The target was the endoribonuclease YbeY, from Pseudomonadota: MSDNLLIDVQFADDLADTVSKSLPTQDTISQWLKLAYSLANDSLALEQQKSNDLLPELSIRIVSIEESQSLNAQYRGKDEPTNVLSFESDLPDFVPSAFLGDLVICAQIVANEALEQQKTLEHHWAHMCIHGMLHLMGLDHIQDADAHEMESLEITILAKLGIDDPYQIS

The starting design was a 65-residue minibinder: SDAIEEIIRRYPFPQRELLLLQYAYEQWKRGELTEEERREFIRSLRSFIAKTGDEDARRILRALQ

A model of the two together, with the target as the first chain:
Amino acid sequence: MSDNLLIDVQFADDLADTVSKSLPTQDTISQWLKLAYSLANDSLALEQQKSNDLLPELSIRIVSIEESQSLNAQYRGKDEPTNVLSFESDLPDFVPSAFLGDLVICAQIVANEALEQQKTLEHHWAHMCIHGMLHLMGLDHIQDADAHEMESLEITILAKLGIDDPYQIS
Amino acid sequence: SDAIEEIIRRYPFPQRELLLLQYAYEQWKRGELTEEERREFIRSLRSFIAKTGDEDARRILRALQ
Repeated sequence: MSDNLLIDVQFADDLADTVSKSLPTQDTISQWLKLAYSLANDSLALEQQKSNDLLPELSIRIVSIEESQSLNAQYRGKDEPTNVLSFESDLPDFVPSAFLGDLVICAQIVANEALEQQKTLEHHWAHMCIHGMLHLMGLDHIQDADAHEMESLEITILAKLGIDDPYQIS
Repeated sequence: SDAIEEIIRRYPFPQRELLLLQYAYEQWKRGELTEEERREFIRSLRSFIAKTGDEDARRILRALQ
């Protein structure tokens, strides 16, 4: 079960040194995304778990505030940085690709939010990666599922990592 | 295929998606798409153009129509 997903992790060259030294490793990010994919795929793909020879793949890019703001402005019309952007792949079925899309995570905003919300940096990174993964898989588009079902799956995945429910406010 | 895998490894969004759509365009030029596949390709191009405004994708879409 260890290789259910191919992941390309990219780190931008313009991250501040303090942020760069506190990033999760490529292996840790991959662990979180693979777990999220496995559990979400079980939840989503009831009768369709068969059949493709192609291993699904995604890219995740860790970016500066400047790059986050530029992408958010260009592709979402919002001139501000944001914690996670998801760009789902929408290729025709006849293209032989299982590429899921791209995640873009702003390292400084994750760090700021962890401090503000009194979470460990590692726990908040895990939550952001898992949250982005579920968006990339289209779970927010399941109309019989609402936001509570997506949050419930996030809670389940995080619990497997020993991380408390991120939606509980003390 | 190897070509698609290399594109995925080497290029970020939005360039990766454009190159994969260009791969589909080459198949269309060789007469390899059914009408249903052509319509699917047009939908994918329109979605990508809506997200990115990409001019190369617009040129491809015009050629299909």

The site centred on a target loop, from S89 to F99, in which greasy L91, P92, F94, V95, P96 and F99 mingled with acidic D90 and D93. Nearby were helical Y75 and strand residues including D8, E57, F87, E88 and D102. The binder met this loop mainly with its second and third helices. Every structure and binding effect here was computed, and none was tested by experiment.

## Trial 1

We'd expect R10→S/E37→Q to bind more tightly than the starting design. The binder's R10, in a loop, had no steady partner, and serine just grazed the target's D8 and Q10. In helix 3, Q37 kept the contact with target F94 while shedding a charge, which may suit a greasy neighbour. The binder's R16 also gained a salt bridge to target D8, and its L20 reached target F99. Both mutations were carried forward, with neither separable from the other.

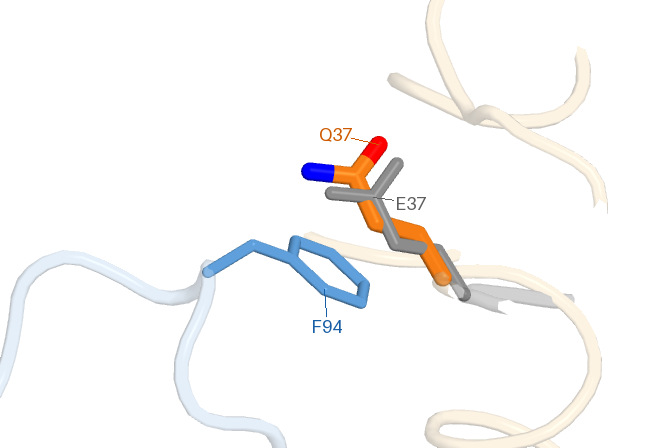
E37→Q beside target F94, with the old side chain gray, the new one orange and target residues blue. In every panel, a dashed line is a polar contact in that particular model; the text counts only contacts that most of the models share.

## Trial 2

Next came I8→A/A63→E, and the predicted hold was tighter than in the best design so far. The binder's I8, in helix 1, had only brushed target S97, and alanine had no lasting contact. Position 63, in helix 4, had none before or after. The bridge from binder R16 to target D8 disappeared, so the contacts didn't explain the gain. Both mutations were kept.

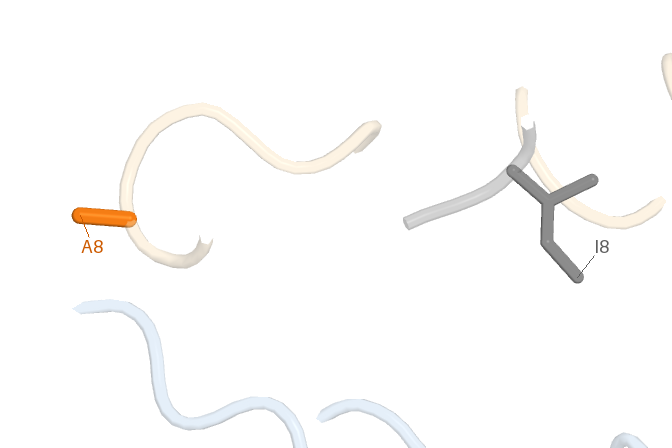
I8→A, with the old binder laid onto the new pose and no target residue close enough to draw.

## Trial 3

The binder carrying P14→D/K51→Y was predicted to fall far short of the best design so far. Loop residue D14 hydrogen-bonded to target Y75, which proline had skimmed. In helix 3, Y51 also leaned on Y75, giving up lysine's hydrogen bond to the target's E88 backbone. The pose shifted, and the binder lost contacts with target L91, F94 and F99, which probably outweighed the additions. The pair was dropped.

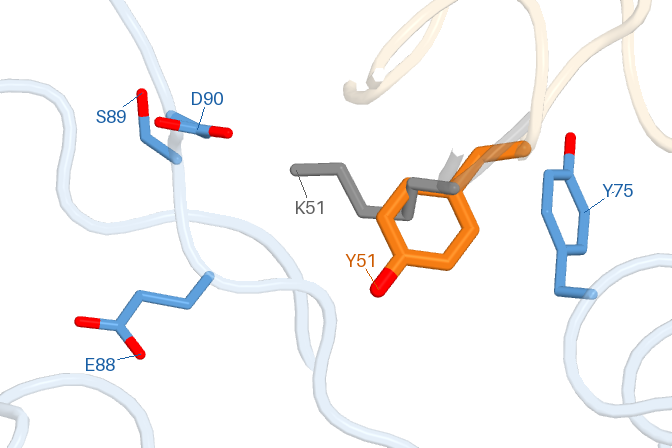
K51→Y with target Y75, E88, S89 and D90.

## Trial 4

For Y11→N/F41→S, we'd expect much weaker binding than for the best design so far. The binder's loop residue 11 lost only a glancing contact with target Q10. But its F41, in helix 3, had rested against target P92 and F94, which serine hardly reached. Losing that nonpolar surface was the likelier cost, and neither mutation stayed.

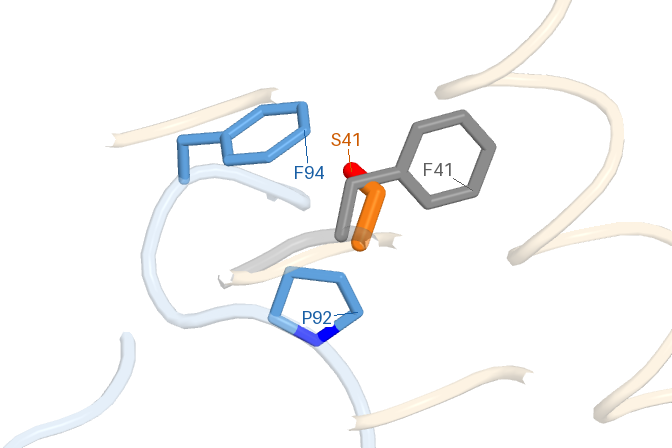
F41→S beside target P92 and F94.

## Trial 5

With P12→T/S44→G, one would expect a weaker hold than the best design so far had. Binder loop position 12 stayed marginal. In helix 3, S44 had hydrogen-bonded to the target's D90 backbone and nestled against L91 and P92. Glycine lost these contacts, and binder E40 let go of target P92 and D93. Glycine's flexibility may also have loosened the helix. We left both behind.

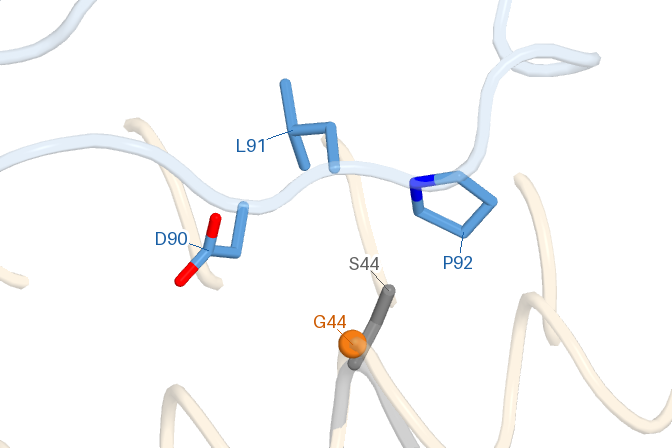
S44→G with target D90, L91 and P92.

## Trial 6

Then came F13→V/L20→Y, with a far looser modelled grip than the best design so far. The binder's loop residue F13 had spanned target Y75, F87 and D102; the smaller valine touched V104 but lost Y75. In helix 2, Y20 kept leucine's contacts with target L91, V95, S97 and F99 and added a hydrogen bond to E57. Losing the ring at 13 plausibly mattered, and the pair was discarded.

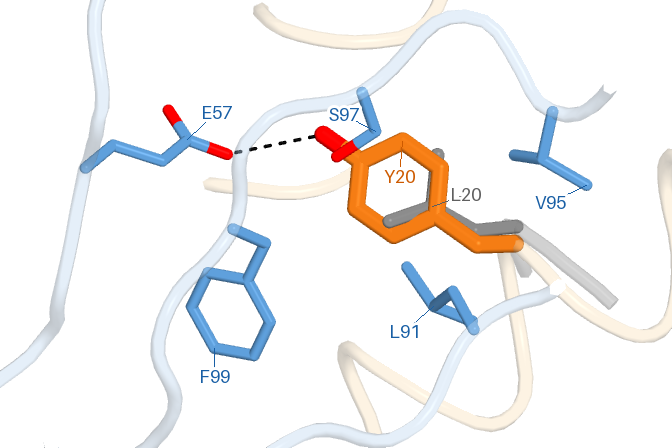
L20→Y among target E57, L91, V95, S97 and F99.

## Trial 7

R16→Q/E17→K, both in helix 2, was predicted to do much worse than the best design so far. The binder's R16 had formed a salt bridge with target E57 and lain against F99. Its E17 had touched target S89 and L91 and hydrogen-bonded to the D90 backbone. The variant could not be placed reliably, so its contacts were unknown, though glutamine cannot form a salt bridge. Neither mutation was kept.

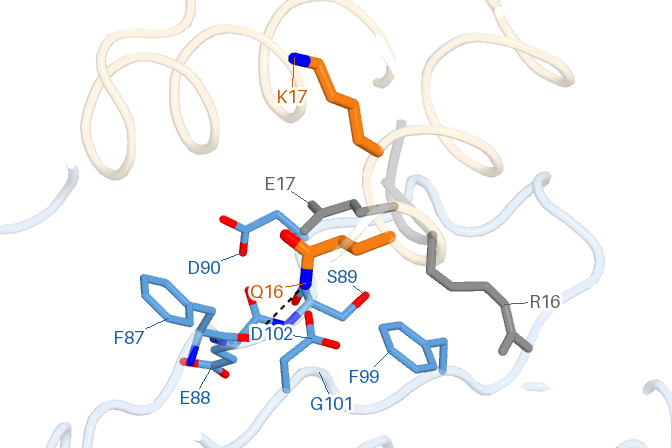
R16→Q/E17→K near target F87, S89, D90, F99 and D102.

## Trial 8

For L20→E/L33→F, we'd expect binding below that of the best design so far. The binder's E20 hydrogen-bonded to target S97 but lost V95 and F99, and a charge probably suited this greasy patch poorly. Binder loop residue 33 still met target F94, while Y23 and A24 lost target P96 and F94, respectively. The pair was set aside.

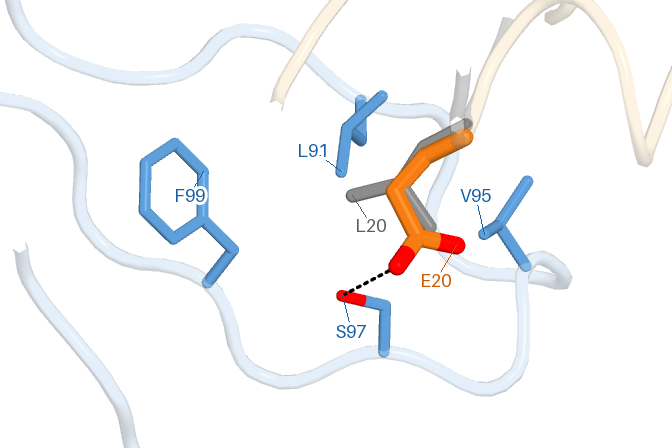
L20→E with target L91, V95, S97 and F99.

## Trial 9

One would expect L20→M/L33→Y to bind far more weakly than the best design so far. The binder's Y33 retained target F94, but of leucine's partners, M20 held only target L91. Methionine is nonpolar too, so shape may have mattered as well as greasiness. Both were dropped.

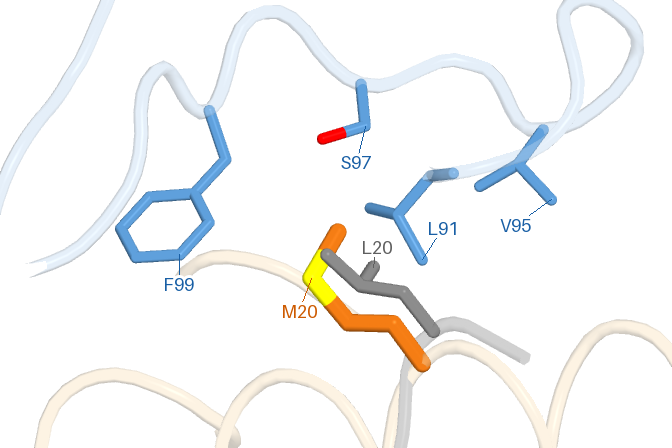
L20→M with target L91, V95, S97 and F99.

## Trial 10

With F13→G/T52→H, the predicted hold was much looser than in the best design so far. The binder's G13 offered a backbone hydrogen bond to target D102 in place of the ring's packing. In helix 3, residue 52 switched from target Y75 to F87. Both positions thus abandoned Y75, a plausible cost, and neither mutation survived.

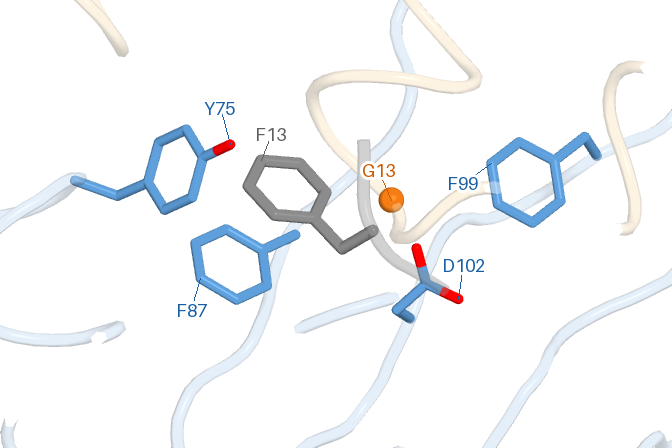
F13→G with target Y75, F87, F99 and D102.

## Trial 11

The E40→Y/S44→P binder was modelled as greatly underperforming the best design so far. These helix 3 positions had hydrogen-bonded to the target's backbone at D93 and D90, respectively. No trustworthy pose emerged, but proline lacks serine's hydroxyl and may have distorted the helix. The pair was rejected.

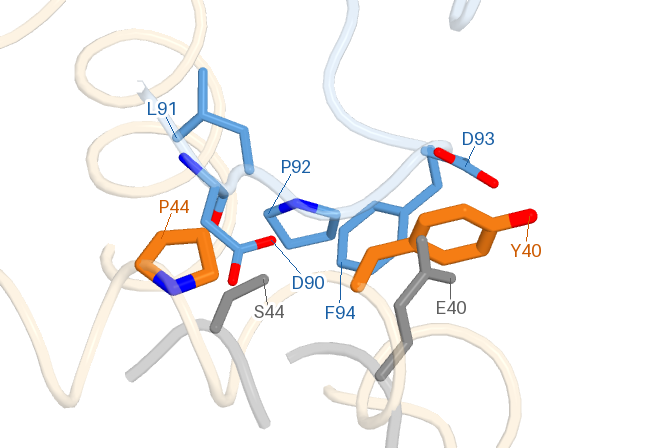
E40→Y/S44→P laid onto the earlier design's pose, beside target D90 through F94.

## Trial 12

For S10→T/L20→A, we'd expect binding far below that of the best design so far. The binder's T10 lost serine's faint contacts. Its A20 reached only target L91, presumably too short to fill the space by V95, S97 and F99. Binder R16 regained its bridge to target D8, evidently without compensating. Neither mutation stayed.

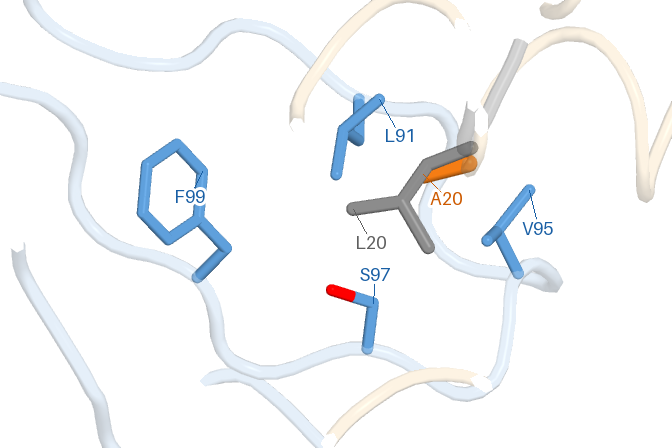
L20→A with target L91, V95, S97 and F99.

## Trial 13

One would expect E17→D/L20→Y to bind much less tightly than the best design so far. Both binder residues kept their partners, and D17 added a hydrogen bond to target S89. However, binder F13 left target Y75 and F87 for R61, and binder F41 lost target P92. Perhaps the shorter acid and larger ring reseated the interface. Both were discarded.

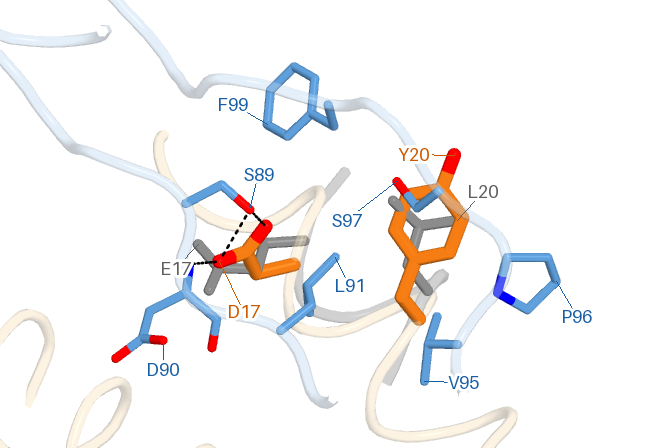
E17→D/L20→Y with target S89, D90, L91, V95 and F99.

## Trial 14

Next was R16→K/S44→H, with a predicted grip far looser than that of the best design so far. The binder's K16 preserved the contacts with target E57 and F99, and H44 added interactions with target D90. Yet binder E17, F41 and S47 lost packing against target S89, P92 and D90, respectively. Histidine may have crowded its neighbours, though lysine could share the blame. We kept neither.

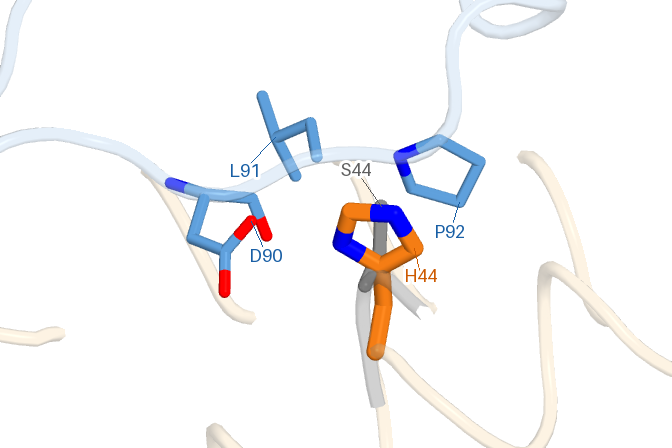
S44→H beside target D90, L91 and P92.

## Trial 15

The binder with L21→K/Q37→D was predicted to trail the best design so far by a wide margin. In helix 2, K21 traded leucine's contact with target L91 for a hydrogen bond to the D90 backbone, while D37 still touched target F94. Binder S44 also lost L91, suggesting that this target leucine needed nonpolar cover. The pair was dropped.

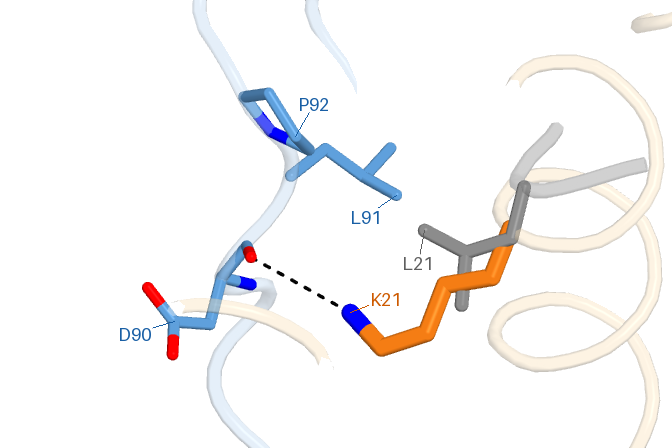
L21→K with target D90, L91 and P92.

## Trial 16

For S10→A/E40→A, we'd expect a large drop in binding from the best design so far. The binder's A10 had no stable partner. Its E40, despite lying near the like-charged target D93, had hydrogen-bonded to that residue's backbone and pressed against it and P92. Alanine merely skimmed P92, so those contacts seemed worth more than relief from repulsion. Neither mutation was retained.

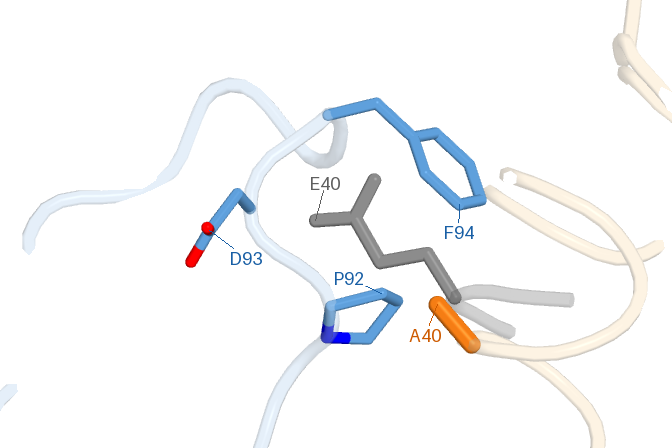
E40→A beside target P92, D93 and F94.

## Trial 17

One would expect L20→Y/Q37→D to bind more weakly than the best design so far. The binder's Y20 kept its neighbours and hydrogen-bonded to target E57, and D37 kept target F94, so the contacts offered no clear reason. The decline was milder than when these mutations accompanied F13→V, E17→D or L21→K, hinting that those had costs of their own. This pair was also set aside.

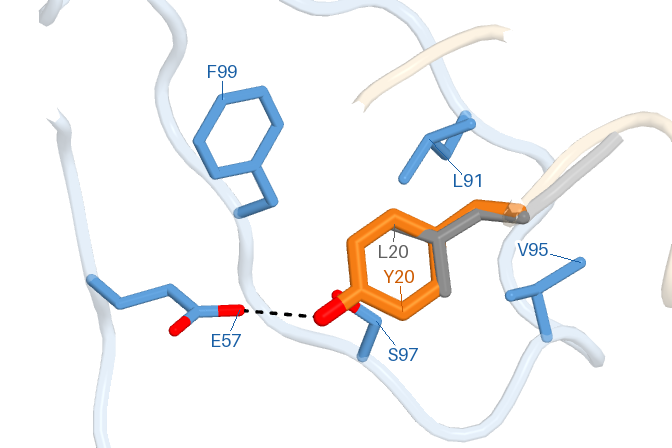
L20→Y with target E57, L91, V95, S97 and F99.

## Trial 18

With K51→R/T52→N, the modelled hold was far looser than in the best design so far. The binder's R51 kept the hydrogen bond to the target's E88 backbone, and N52 still lay against target Y75. The contacts left the loss unexplained, and both mutations were dropped.

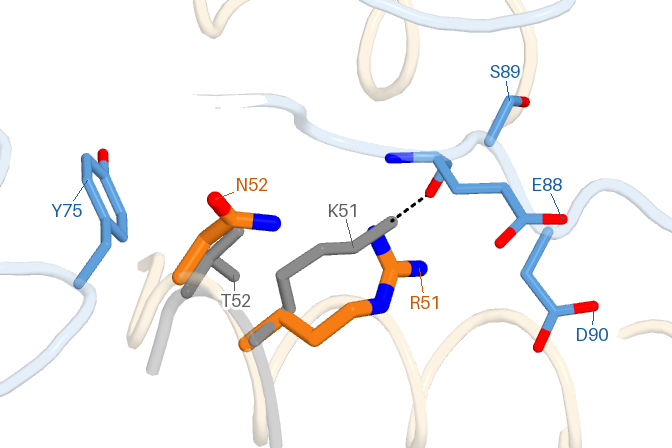
K51→R/T52→N with target Y75, E88, S89 and D90.

The overall best came from trial 2 and carried I8→A/R10→S/E37→Q/A63→E. It had a confidently modelled interface and was predicted to bind far better than the start.

Its sequence was: SDAIEEIARSYPFPQRELLLLQYAYEQWKRGELTEEQRREFIRSLRSFIAKTGDEDARRILRELQ

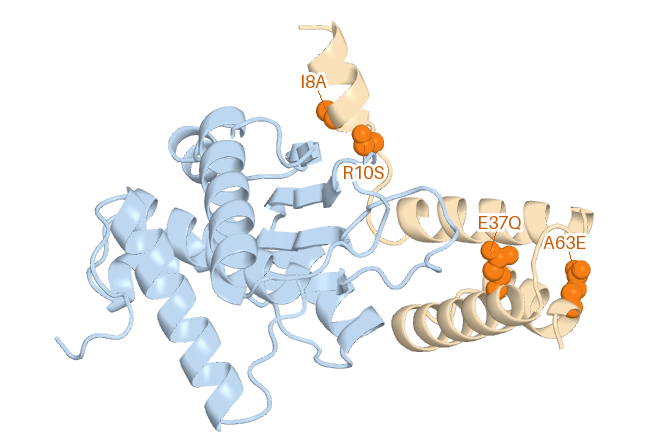
The whole final complex, with the target pale blue, the binder pale orange and side chains that differ from the start as orange spheres.

So what did this target want? Because mutations came in pairs, each position's role remained an inference. The predictions favored nonpolar cover for the target's loop: binder leucines at 20 and 21 against L91, with L20 extending to V95 and F99, and phenylalanine at 41 against P92 and F94. Binder A24, L33 and neutral Q37 also flanked target F94, while aromatic F13 met target Y75 and F87, and T52 met Y75.

Around that core, they favored arginine at binder position 16 for target E57, and binder E17, E40, small S44 and K51 for hydrogen bonds to the target's backbone. They disfavored shrinking F13, L20 or F41, charging positions 20 or 21, and putting glycine, proline or bulk at 44. Extra hydrogen bonds repeatedly accompanied weaker predicted binding, so the models favored preserving the fit around the loop over adding polar contacts.